A minibinder against a Herpotrichiellaceae DUF218 protein

The target was a DUF218 domain-containing protein from Herpotrichiellaceae.

Target sequence: MPPSTCFWPPTHLIIVCCHAIYVGGEGGCADEANWLIEPFQTGETETYIRHIEAGVKELAENQDTAILVFSGGATKRDRTARSEGEAYLSKQSKAKQKQRVLVQSEESVHDVMGTHTHSSPAHTNTDTSPSTSTSTLRSRIFIDRYATDSYQNVLLPLIQFPLFAQELQSRLRGEAPSGSYDNHDSHSQTRTMPAVDEDEHAAAAMDPNSDAKMSIPTWPAKLTVVSHAFKRWRFLDLHVPAARFPVAQTTYIGIDPPFESERMAEIEEGDRLRGYGVWKGDLYGLGALLRGKREKRGWDEGVFRAEVVGRFAGQARRQVEGVLAFKGRGDDERAPWETGCG

Starting binder sequence: MTIKELLDQIREFLENFFSYDKEEREKRIVEIDENLESAMNSTKDKLLKELYDLYYYHIIYLSETGDLEEFDEKASEMFEIADKLEEKEEE

Every structure and binding outcome here was computed, and none was measured.

The first mutant changed methionine 40 to tyrosine and asparagine 41 to tyrosine in the binder's second helix, and it was predicted to outperform the starting design. The start could not be placed reliably on the target. Now Tyr40 lay against target Glu266 and hydrogen-bonded to it, while Tyr41 grazed target Glu266 and Arg274. A ring tipped with a hydroxyl plausibly suited the glutamate, although neither mutation could be credited alone. This mutant became the baseline.

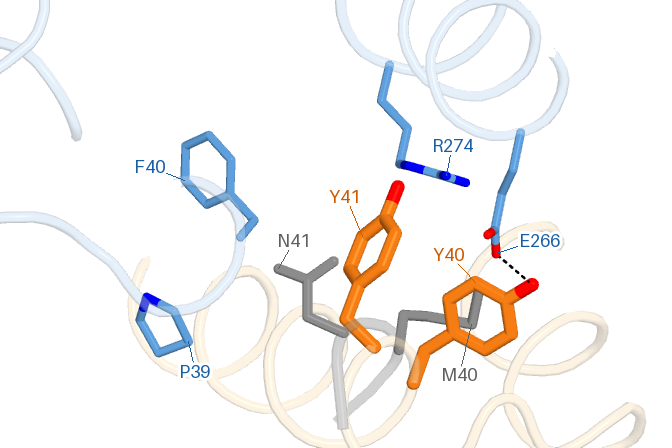
Methionine 40 and asparagine 41 to tyrosine near target Phe40, Glu266 and Arg274, with old side chains gray, new ones orange and target residues blue. Each close-up shows one of several predicted models, with close polar atoms joined by dashes; some don't hold up in repeat predictions, and the text doesn't count them.

Where tyrosine 52 was changed to tryptophan in the third helix, modelled affinity climbed. Both rings rested on target Arg274, but the broader indole probably offered it a better surface. Binder Asp53 also gained contact with target Leu273. Trp52 joined the baseline.

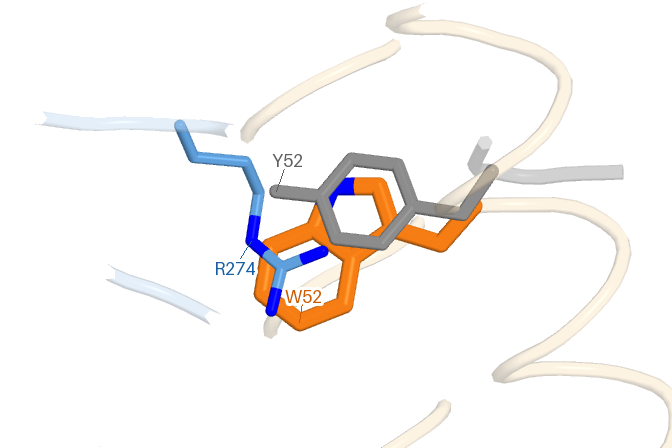
Tyrosine 52 to tryptophan beside target Arg274.

According to the model, glutamate 26 to tyrosine, in the second helix, likely diminished binding. The glutamate had touched target Ala288 and Gly292 and formed a salt bridge with Arg291, though it lay near the like charge of Glu295. Tyrosine kept only the Ala288 contact, and binder Glu64 parted from target Gly287. The rigid ring apparently gave too little in return, and it was dropped.

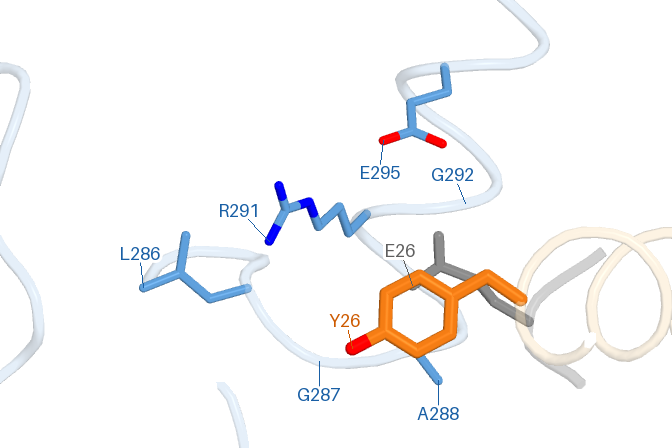
Glutamate 26 to tyrosine near target Ala288, Arg291, Gly292 and Glu295.

Changing tryptophan 52 to aspartate left the baseline as by far the better predicted binder. The indole had rested on target Arg274, and without it the binder had no dependable placement. Although aspartate can pair with arginine, this position seemed to need a broad surface more than an opposite charge. Trp52 stayed.

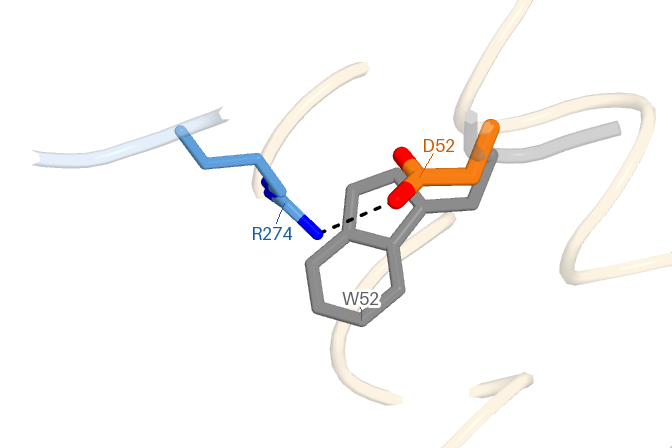
Tryptophan 52 to aspartate beside target Arg274.

With glutamate 26 to alanine and, in the third helix, glutamate 64 to asparagine, predicted affinity rose. Ala26 touched only target Ala288. Glu64 had leaned on target Gly287 and hydrogen-bonded to the Ala288 backbone, whereas Asn64 merely brushed both. These thinner contacts did not explain the gain. Relief of repulsion from target Glu295 may have helped, but tyrosine had removed that charge too, so side-chain shape or the mutation at 64 probably mattered as well. Both mutations were kept.

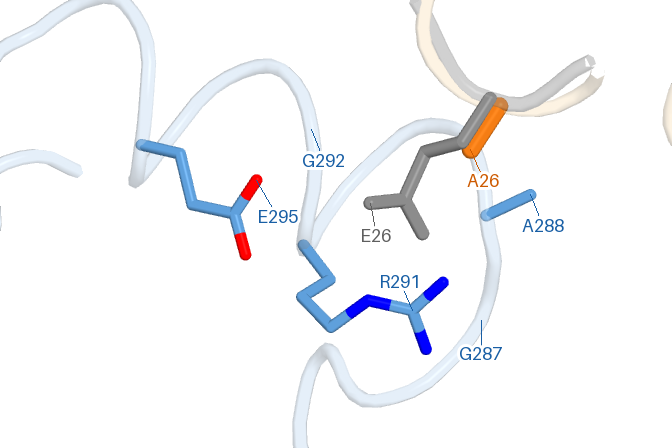
Glutamate 26 to alanine near target Ala288, Arg291, Gly292 and Glu295.

Glutamate 34 to histidine with tyrosine 41 to leucine, both in the second helix, likely weakened binding in the model. Glu34 had lain against target Lys296 in a salt bridge, whereas His34 only skimmed that lysine and target Glu38. Leu41 kept the contact with target Phe40 that Tyr41 had by then acquired and added target Pro39, while binder Asn64 gained a hydrogen bond to the backbone of target Ala288. The lost charge pair may have outweighed these additions, though the mutations were not separated. Neither was kept.

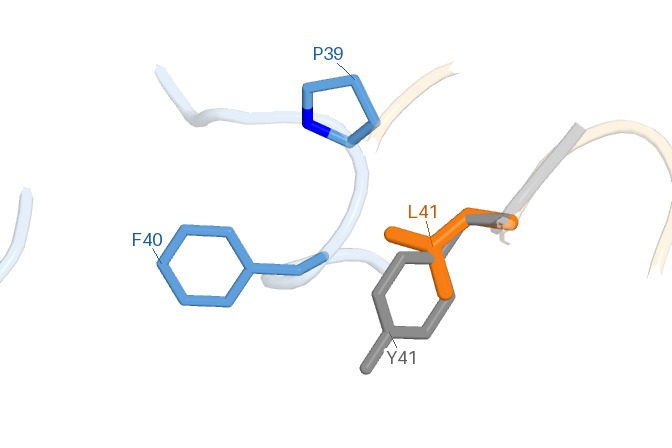
Tyrosine 41 to leucine beside target Pro39 and Phe40.

When isoleucine 29 to phenylalanine was combined with glutamate 37 to valine in the same helix, the baseline was expected to bind much better than the mutant. Phe29 preserved the isoleucine's contact with target Leu289 and also reached Ala288, and binder Tyr56 gained a hydrogen bond to target Lys293. Val37 scarcely met target Phe40, on which the glutamate had rested. Crowding by the new ring or valine's short reach and modest helix propensity could have been responsible. Both mutations were discarded.

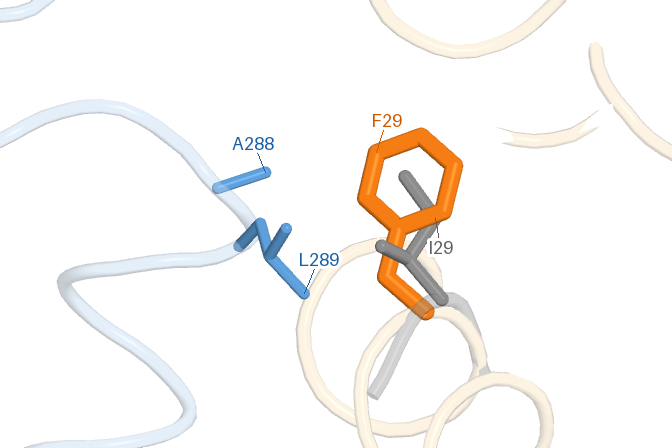
Isoleucine 29 to phenylalanine beside target Ala288 and Leu289.

Where valine 30 to isoleucine accompanied tyrosine 41 to glutamate, again in the second helix, computed affinity slipped. Val30 had touched target Leu289, Gly292 and Lys293, and the larger isoleucine lost the lysine. Glu41 found no lasting partner to replace target Phe40, whose nonpolar ring was presumably a poor match for a carboxylate. Either loss might have mattered, and the baseline stood.

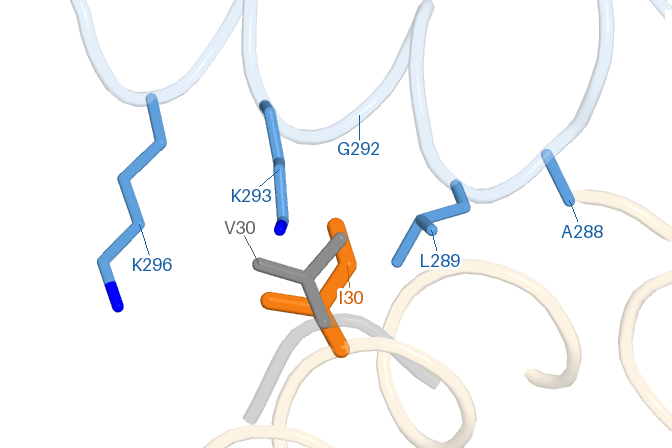
Valine 30 to isoleucine near target Leu289, Gly292 and Lys293.

Alanine 26 to methionine likely enhanced binding, judging by the model. Alanine had reached only target Ala288, while methionine also lay along Arg291 and Gly292. Its flexible, uncharged chain seemed to recover the surface covered by the original glutamate without repelling target Glu295, a fit that the stiffer tyrosine had not achieved. Met26 entered the baseline.

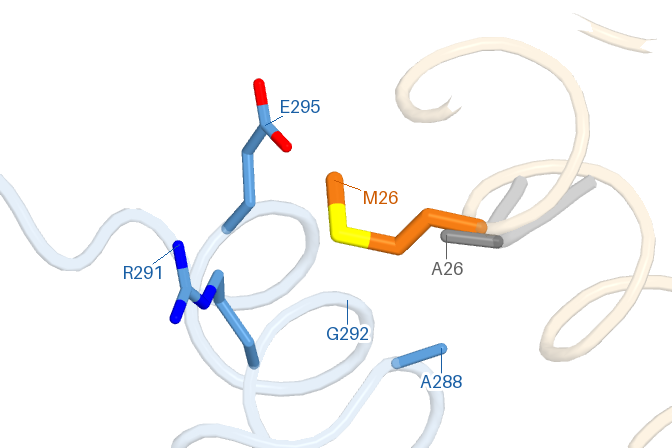
Alanine 26 to methionine near target Ala288, Arg291, Gly292 and Glu295.

Changing valine 30 to alanine gave a mutant that fell far behind the baseline in predicted binding. Both side chains touched target Gly292 and Lys293, so the contacts alone did not account for the drop. Because glycine has no side chain, it can leave a hollow on a helix surface, and valine perhaps filled this more completely. Val30 was retained.

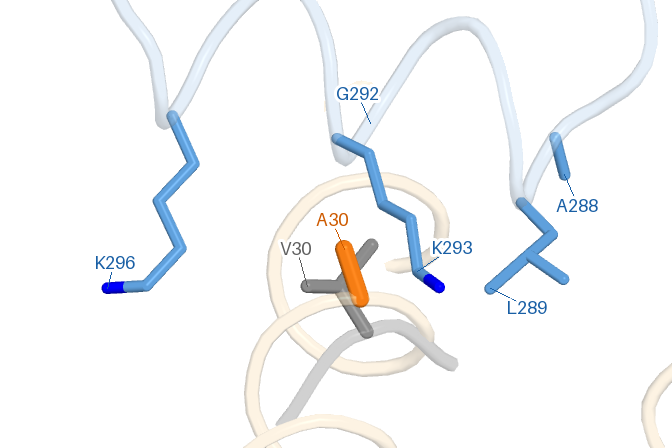
Valine 30 to alanine near target Gly292 and Lys293.

Where valine 30 to alanine was paired with serine 63 to leucine in the third helix, modelled affinity declined. Ala30 kept the valine's partners and added target Lys296. Ser63 had grazed target Ala288, but Leu63 made no consistent contact. Elsewhere, binder Asp33 settled against target Lys293, and binder Tyr41 against target Pro39. These shifts may have softened the cost seen with alanine alone, but the pair was not carried forward.

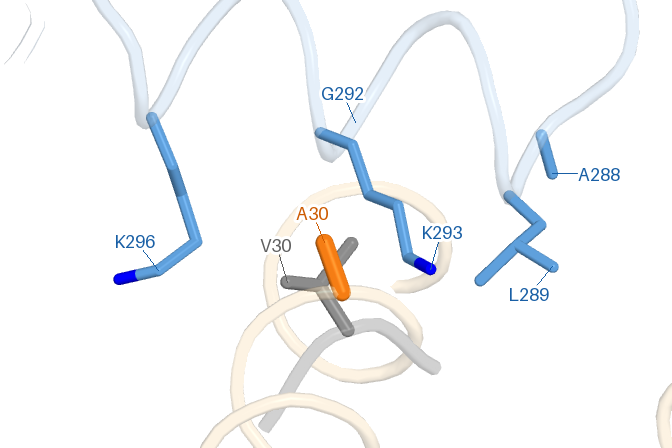
Valine 30 to alanine near target Gly292, Lys293 and Lys296.

Glutamate 23 to lysine, in the second helix, together with valine 30 to alanine likely caused a large loss of binding, by the model's account. Glu23 had sat near the like charge of target Glu295, and Val30 against target Gly292 and Lys293, but the mutant could not be docked with any certainty. In principle lysine might have attracted Glu295. It did not rescue the alanine, however, and its own effect remained unknown. Both were set aside.

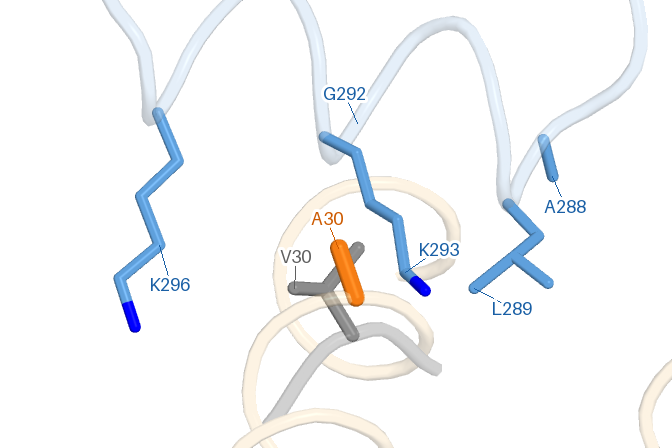
Valine 30 to alanine with target Leu289, Gly292, Lys293 and Lys296.

After lysine 22 to serine in the second helix and tyrosine 61 to proline in the third, the baseline remained much the stronger predicted binder. Neither position held a stable contact with the target before or after. Yet binder Asp53 and Tyr56 both lost target Leu273, and Tyr56 gained a hydrogen bond to the backbone of target Arg274. Proline lacks the amide hydrogen needed for helical hydrogen bonding, so it may have distorted the helix carrying those binder residues, although it was not tested alone. The mutant was rejected.

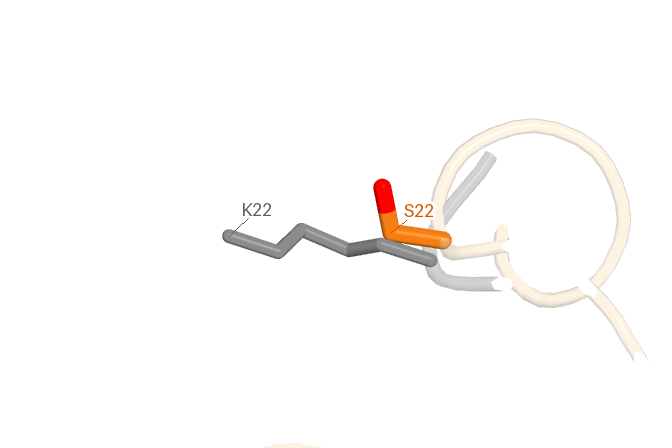
Lysine 22 to serine, with no target residue near enough to be drawn.

Where glutamate 89 was changed to isoleucine in the fourth helix, predicted affinity was essentially preserved. Neither side chain engaged the target in any lasting way, which probably explained why exchanging a charge for a hydrocarbon mattered so little. The baseline kept Glu89.

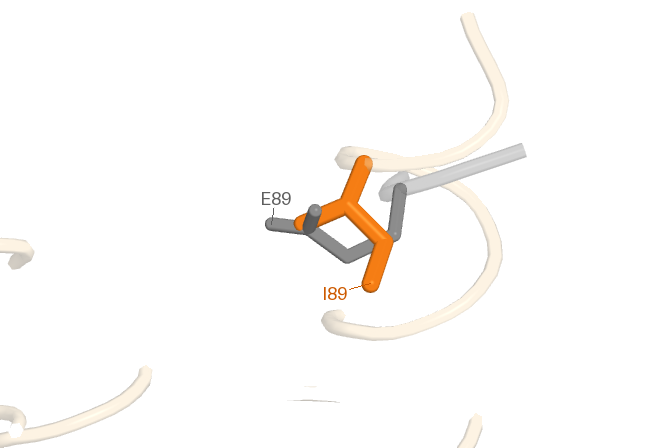
Glutamate 89 to isoleucine, with no target residue close enough to appear.

The model indicated that lysine 49 to glutamate, in the third helix, likely reduced binding sharply. Both side chains only brushed target Arg274, but binder Asp53, Tyr56 and Tyr57 all came away from target Leu273, while Tyr56 gained a hydrogen bond to target Lys293. A glutamate one turn from binder Asp53 may have repelled it and shifted how the helix sat, despite the apparent appeal of an acid near arginine. Lys49 stayed.

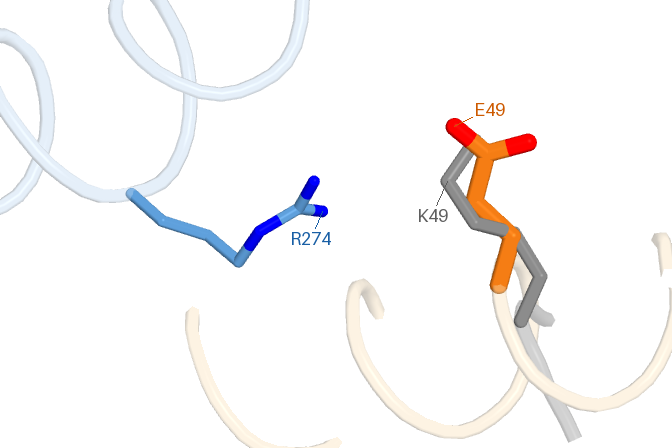
Lysine 49 to glutamate beside target Arg274.

The best design overall was the baseline established by alanine 26 to methionine. It differed from the start by Met26, Tyr40, Tyr41, Trp52 and Asn64, and was predicted to bind far better, through a confidently modelled interface.

Final binder sequence: MTIKELLDQIREFLENFFSYDKEERMKRIVEIDENLESAYYSTKDKLLKELWDLYYYHIIYLSNTGDLEEFDEKASEMFEIADKLEEKEEE

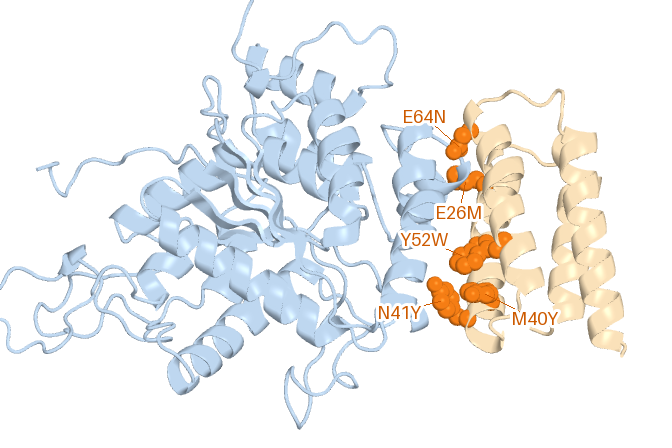
The whole final complex, with the target pale blue, the binder pale orange and side chains that differ from the start as orange spheres.

The predictions favored a binder that met this target with its second and third helices. On the second, they preferred a flexible, uncharged methionine at 26 across target Ala288, Arg291 and Gly292, and valine over alanine at 30. Binder Ile29 rested on target Leu289, and binder Glu37 and Tyr41 on target Phe40. Polar partners completed this face, with binder Asp33 and Glu34 pairing with target Lys293 and Lys296, and binder Tyr40 and the loop residue Lys44 engaging target Glu266. On the third helix, the predictions favored a broad aromatic ring at 52 against target Arg274, which also formed a salt bridge with binder Asp53. Binder Tyr56 spanned target Leu273, Arg274, Val278 and Leu289, supported by binder Tyr57 and Ile60.

The predictions disfavored aspartate at 52, alanine at 30, tyrosine at 26 and glutamate at 49. Less certainly, because the mutations came in pairs, they also argued against proline within the third helix, extra bulk at 29 or 30, an acid at 41 and loss of the glutamates at 34 and 37.